User: What is the target? These are the starting sequences.

Target: MLLMWPAHAADRIDINTADASMLEQGLANVGPRRAEAIVAYRRQHGPFLRVEELARVKGIGTATVERNRQRMTAGIRTMPVEEPPRKEAPRSVPRR

Starting binder: EVQLVESGGGLVQAGGSLRLSCVASGITLDNNRNAWYRQPPGNERDWVATIADDITAYADSVKGRFTVSRDNAKNTLYLQMNSLEPEDTATYYCWDDEHKIWGQGTLVTVSS

Structure prediction before any mutation:
């Protein structure tokens, strides 16, 4: 069995580049007002780093993100922040 | 009193480096979506870099030259700017998305 995603992986909506019409037509529970809010958010606040950040847009909650998770992508290259958690939490007293 | 205060701007020669700081008070930056923007003279404010949780992202024009980081113990967001170009001349602002607040800005001037 081929386990790769079907050829319409290129059909996912890029929430960082799609215009309001594409967002409205491509995303469930996203009408004209919400689509315009997505475009306004990314213009004012920079691109979405992950699709989960769509929930930062007024009128869009995590349920809408989950409903659309397989229909959208955030077209941007991200890099991890490599700051490990502090092992010396308040319960441990550092010697220095 | 919630505020963000940027510092570290100044005049620098092309090819030089600067490190900007943004100190938060009245809020914690921890895992917030924090970002740097810049406004070149006479132009709109443009996105530069974002840090959220454990990931970062950069505008194409600064990728490889700028690094955003955060020190949660100091409640401070940083922007390390290397290989500066005259096109990087702008007022730099920090942003906290959780509280929807801007800093007042710090001017960076890059001379050729």
């Amino acid at each position: 069995m081929l386990l790769m995603w079907p050829a319409h992986a290129a059909d996912r909506i890029d929430i960082n580049t799609a215009d309001a019409s594409m967002l409205e037509q491509g995303l469930a529970n996203v009408g004209p007002r919400r689509a315009e809010a997505i475009v306004a958010y990314r213009r004012q606040h920079g691109p979405f780093l992950r699709v989960e950040e769509l929930a930062r847009v007024k009128g869009i909650g995590t349920a809408t993100v989950e409903r659309n998770r397989q229909r959208m992508t955030a077209g941007i290259r991200t890099m991890p922040v490599e700051e490990p958690p502090r092992k010396e939490a308040p319960r441990s007293v550092p010697r220095r | 009193e919630v505020q963000l205060v940027e510092s570290g701007g100044g005049l620098v020669q092309a090819g030089g480096s600067l490190r900007l700081s943004c100190v938060a008070s009245g809020i914690t930056l921890d895992n917030n979506r924090n970002a740097w923007y810049r406004q070149p003279p006479g132009n709109e404010r443009d996105w530069v870099a974002t840090i959220a949780d454990d990931i970062t992202a950069y505008a194409d024009s600064v990728k490889g030259r700028f690094t955003v980081s955060r020190d949660n113990a100091k409640n401070t967001l940083y922007l390390q700017m290397n290989s500066l170009e005259p096109e990087d001349t702008a007022t730099y602002y920090c942003w906290d998305d959780e509280h929807k607040i801007w800093g007042q800005g710090t001017l960076v001037t890059v001379s050729s």

Advisor: It is a helix-hairpin-helix domain-containing protein from Stenotrophomonas, or possibly one domain of it. The binder is a nanobody, numbered sequentially along its chain. All structures and binding effects discussed here are computed, not measured.

User: Where is the site?

Advisor: It spans target residues Y41 to H45, E53 and R56 in helices, and G46 to R50, I76 and T78 in loops. The starting binder, which cannot be placed reliably on the target, is the first reference. Each step mutates the reference, meaning the best design so far, and is compared with it.

User: What does R to Q at position 33, in the binder's CDR1, do?

Advisor: It gives a predicted loss. Glutamine stays polar but drops the positive charge. Neither version docks convincingly, so no contact explains the result, and the reference stands.

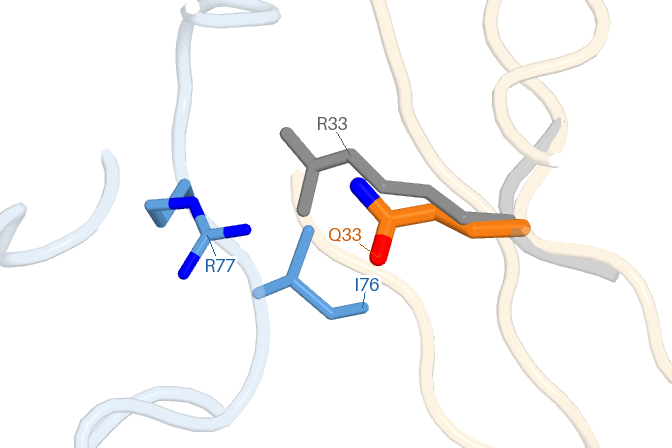
R to Q at position 33 near target I76 and R77, with the old side chain gray, the new one orange and target residues blue. The close-ups each come from a single predicted structure, whose polar contacts are dashed; the discussion ignores those that don't recur across predictions.

User: How about T to L at position 56 in CDR2, with K to S at position 100 in CDR3?

Advisor: The prediction is essentially unchanged. The pair adds a hydrophobic side chain and removes a charge, but the binder's placement stays uncertain. Neither mutation is kept.

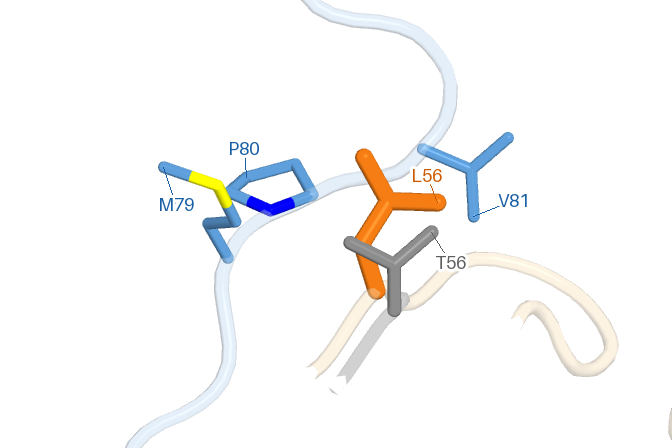
T to L at position 56, with target M79, P80 and V81.

User: And T to D at position 50, in CDR2?

Advisor: A predicted loss follows, and it is dropped. A small neutral side chain becomes an acid, but without a trustworthy pose there is no telling what that charge faces.

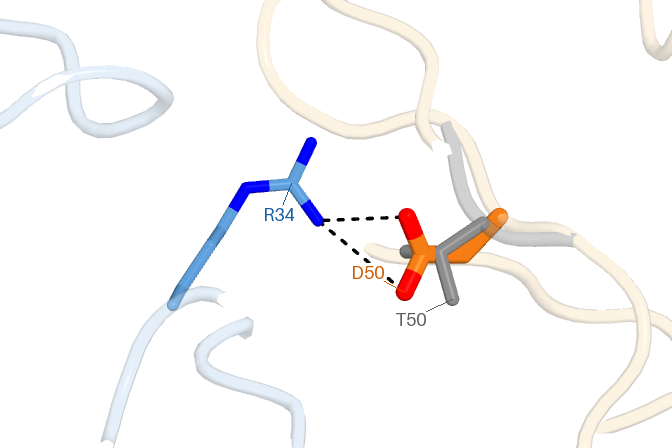
T to D at position 50, with target R34.

User: What about A to L at position 52 and A to M at position 57?

Advisor: Together they bring a predicted loss and are discarded. Both add hydrophobic bulk to CDR2. The docking remains unresolved, and their separate effects are unknown.

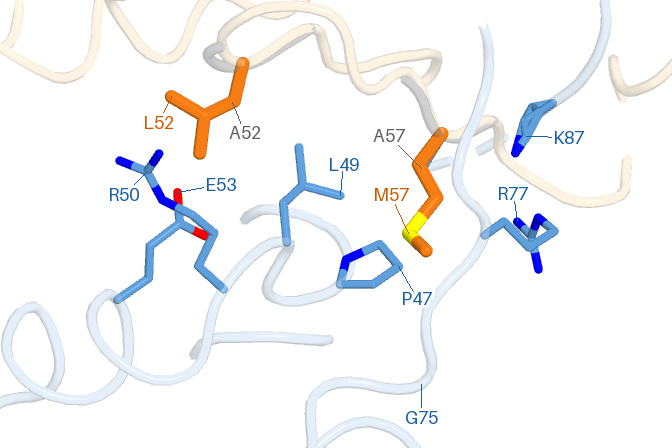
A to L at position 52 and A to M at position 57, with target residues including P47, L49, R50 and E53.

User: How do I to V at position 55 and D to E at position 97 fare?

Advisor: The result is a predicted loss, so the reference stays. One shortens a hydrophobic CDR2 side chain and the other lengthens a CDR3 acid, with no dependable contacts to show which matters.

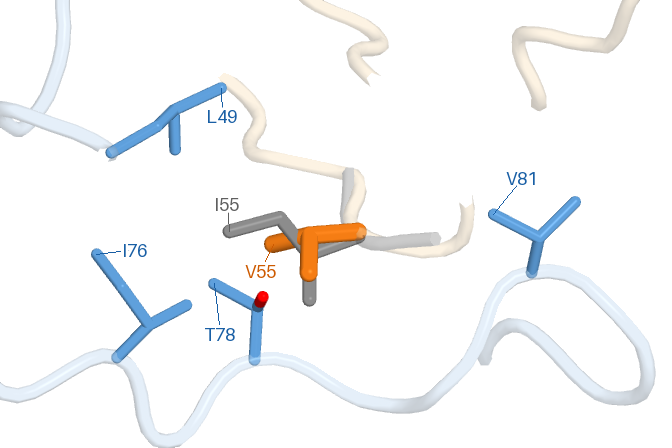
I to V at position 55, with target L49, I76, T78 and V81.

User: What happens with R to L at position 33?

Advisor: This is a predicted loss and is not retained. Like glutamine, leucine removes the charge, which hints that arginine is useful here, though the pose is still too uncertain to show how.

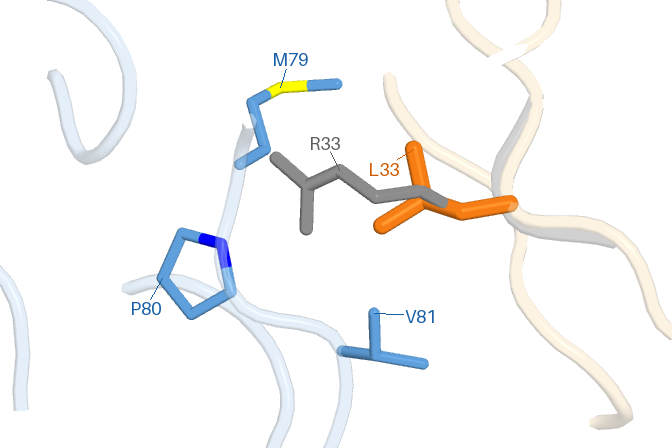
R to L at position 33, with target M79, P80 and V81.

User: And E to D at position 98, in CDR3?

Advisor: That produces a large predicted gain and becomes the reference. The binder now takes a defined position, with D98 forming a salt bridge to target R56. Aspartate carries the same charge as glutamate on a side chain one carbon shorter, so the benefit probably comes from where the charge is held.

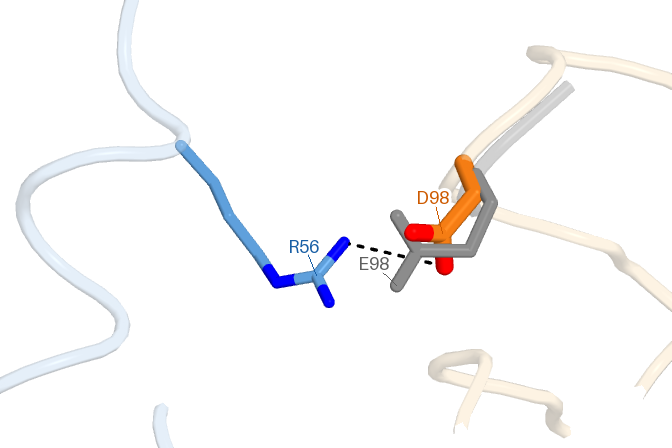
E to D at position 98, with target R56.

User: What does R to M at position 33 do alongside I to Q at position 55?

Advisor: They cause a large predicted loss and are rejected. In the reference, binder R33 forms a salt bridge with target E53, lies against E53 and R56, and hydrogen-bonds to Y41 and the backbone of H45, G46 and P47. Binder I55 rests on target L49, R50 and T78. Methionine cannot supply arginine's polar bonds, and glutamine makes a hydrophobic contact polar. Either could explain why the defined pose disappears.

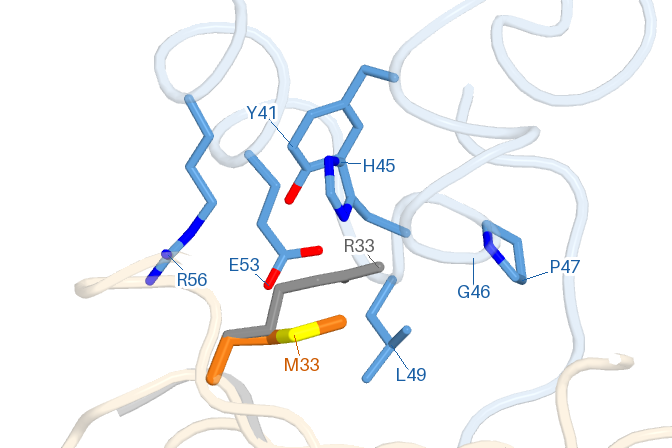
R to M at position 33, with target Y41, H45, G46, P47, E53 and R56.

User: How about R to F at position 33 alone?

Advisor: It brings a large predicted loss, leaving the reference in place. The binder again has no settled position. Phenylalanine offers bulk but can neither pair with target E53 nor donate hydrogen bonds to the backbone, so those polar interactions appear central.

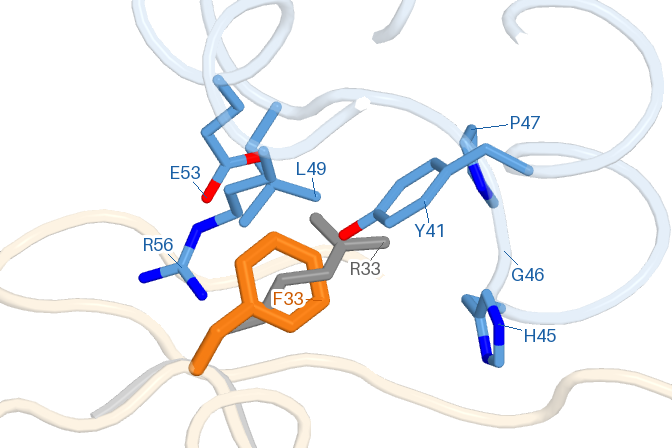
R to F at position 33, with target Y41, H45, G46, P47, E53 and R56.

User: What about D to G at position 97?

Advisor: The predicted loss is large, and glycine is not adopted. Binder D97 touches and hydrogen-bonds to target Y41 and forms a salt bridge with R56, whereas glycine makes no lasting contact. Binder R33 also loses its bond to Y41 and its contact with R56, suggesting that the aspartate helps organize the surrounding interface.

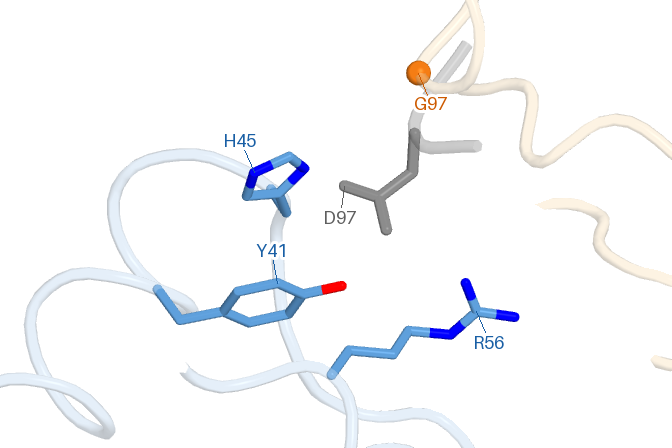
D to G at position 97, with target Y41, H45 and R56.

User: And D to S at position 97?

Advisor: Serine gives a predicted loss, milder than glycine's, and D97 stays. S97 touches and hydrogen-bonds to target H45, which binder K100 now meets too. However, the aspartate's links to Y41 and R56 vanish, as do R33's, and binder Y37 loses its bond to the H45 backbone. The new contacts apparently compensate only in part.

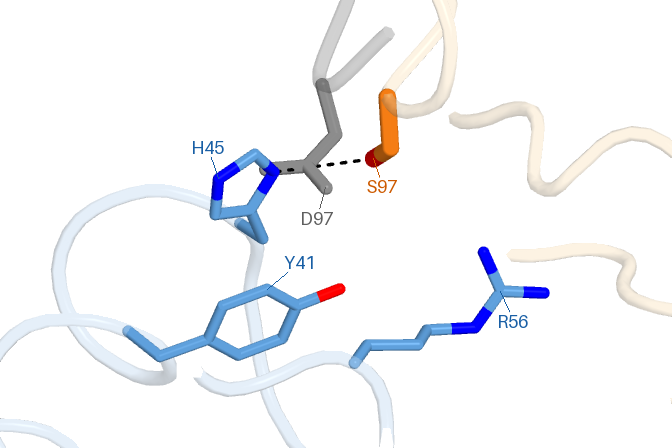
D to S at position 97, with target Y41, H45 and R56.

User: What does T to I at position 56 do?

Advisor: The prediction holds level, so threonine remains. Isoleucine gives up a hydrogen bond to the backbone of target M79, but keeps the backbone-to-backbone bond with M79 and the contact with V81. The threonine hydroxyl seems dispensable, which fits the earlier neutral step containing leucine here.

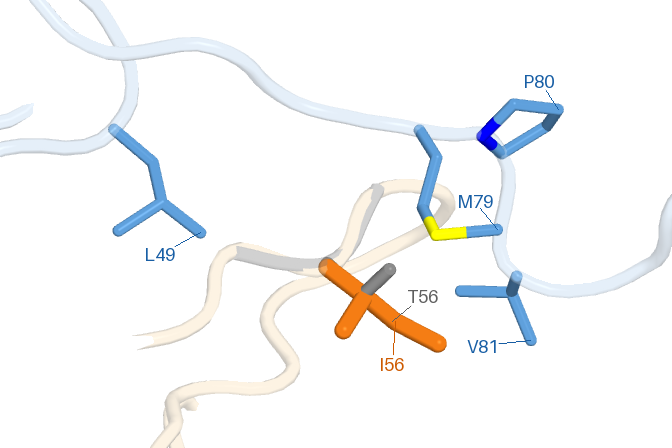
T to I at position 56, with target M79, P80 and V81.

User: How does T to V at position 50 fare?

Advisor: It yields a predicted gain and is carried forward. Both residues sit against target L49, but valine replaces a hydroxyl with a methyl, probably a better match for leucine. The pose also shifts. Binder W47 reaches target H45, A52 reaches L49, and Y37 trades its bonds to the H45 and G46 backbone for one to the H45 side chain. Binder I51 leaves target V81.

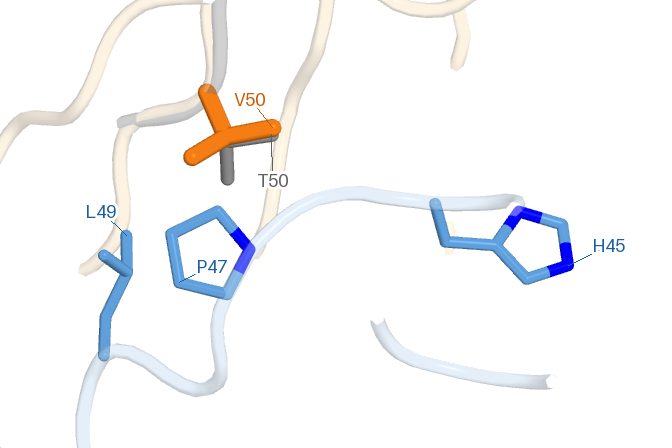
T to V at position 50, with target H45, P47 and L49.

User: What about R to T at position 33 with D to F at position 97?

Advisor: A large predicted loss results, and both are discarded. The pair removes the charges that meet target E53 and R56, along with the groups that hydrogen-bond to Y41 and the H45 to P47 backbone. No reliable pose survives. Both positions are sensitive when mutated singly, so neither can take all the blame.

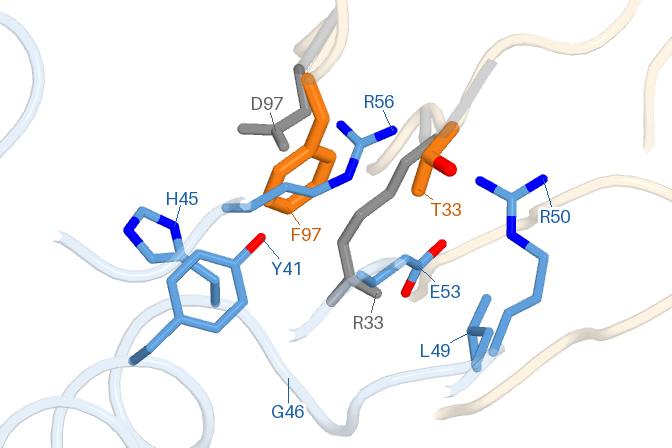
R to T at position 33 and D to F at position 97, with target Y41, H45, E53 and R56.

User: And A to L at position 52 with Y to T at position 58, both in CDR2?

Advisor: This step is a predicted gain, and both enter the reference. Leucine keeps alanine's contacts with target L49 and R50 and extends to E53, which binder R33 now also presses against. Position 58 has no persistent target contact either way. Fuller packing by leucine is a plausible cause, but it is not isolated, and the same mutation is part of an earlier predicted loss with a different partner and reference.

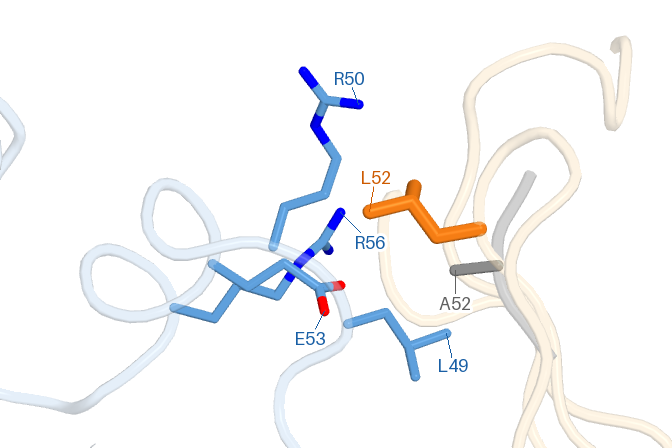
A to L at position 52, with target L49, R50, E53 and R56.

User: What happens with V to N at position 50?

Advisor: Asparagine causes a large predicted loss, so valine stays. It still contacts target L49 and even adds a hydrogen bond to the P47 backbone. Burying a polar amide beside leucine probably costs more than that bond returns.

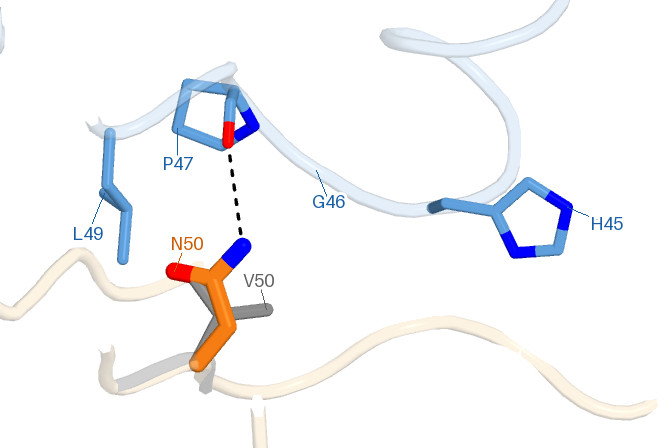
V to N at position 50, with target H45, G46, P47 and L49.

User: And V to T at position 50?

Advisor: Restoring the starting residue gives a large predicted loss and is rejected. The pose moves, and threonine only grazes target H45 and L49. Since it is nearly valine's shape, polarity is the likely problem, consistent with the aspartate and asparagine results here.

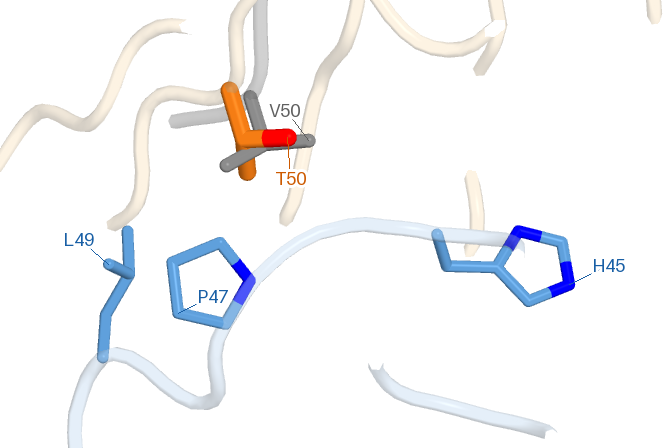
V to T at position 50, with target H45, P47 and L49.

User: How about R to K at position 33 with I to V at position 51, in CDR2?

Advisor: The pair shows a large predicted loss and is not kept. Lysine preserves the salt bridge to target E53, the bond to Y41 and the contacts with E53 and R56. It loses the backbone bonds to H45, G46 and P47, and the pose shifts. Position 51 only brushes L49 either way. Arginine's broad guanidinium group probably matters beyond its charge, although an effect of the valine cannot be excluded.

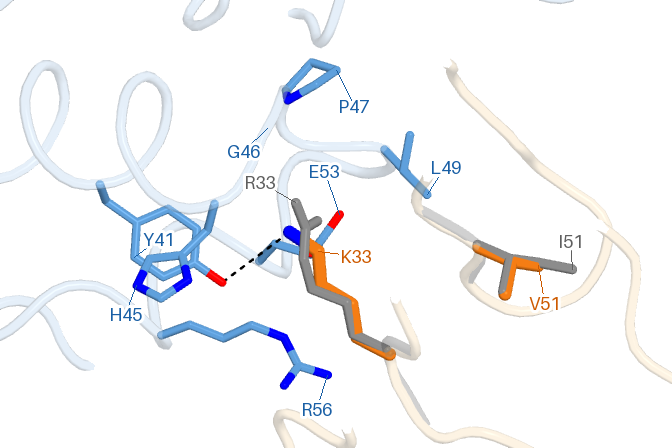
R to K at position 33 and I to V at position 51, with target H45, G46, P47, L49 and E53.

User: Which design comes out best?

Advisor: It is the one carrying E to D at position 98, T to V at position 50, A to L at position 52 and Y to T at position 58. It shows a large predicted gain over the start and has a confidently modelled interface.

Final binder: EVQLVESGGGLVQAGGSLRLSCVASGITLDNNRNAWYRQPPGNERDWVAVILDDITATADSVKGRFTVSRDNAKNTLYLQMNSLEPEDTATYYCWDDDHKIWGQGTLVTVSS

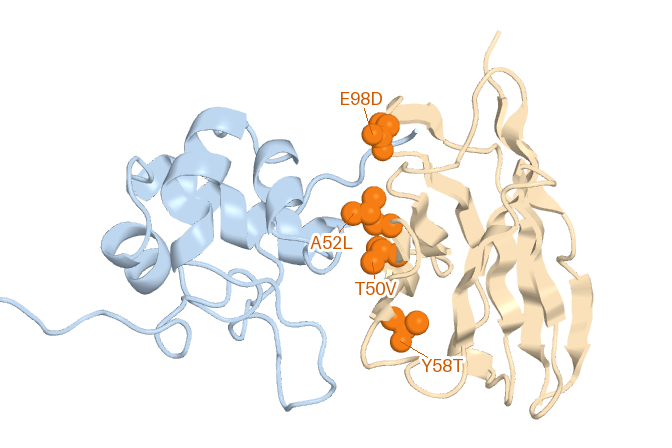
The final complex, with the target pale blue, the binder pale orange and side chains that differ from the start as orange spheres.

User: What does this target want from a binder?

Advisor: The predictions favor a charged network beside a hydrophobic patch. Binder position 33 suits arginine, which pairs with target E53 and hydrogen-bonds to Y41 and the H45 to P47 backbone. Positions 97 and 98 suit aspartates, both pairing with target R56.

Around target L49, they favor nonpolar side chains: valine at binder position 50 and, less firmly established, leucine at 52 and isoleucine at 55. Binder Y37, W47 and A57 cover the target's H45 to P47 stretch, and binder D53 pairs with target R50, though none of these is tested alone. Binder position 56 appears tolerant.

The predictions argue against replacing R33, removing the acid at 97, using the longer glutamate at 98, or putting a polar group at 50, even one that adds a hydrogen bond.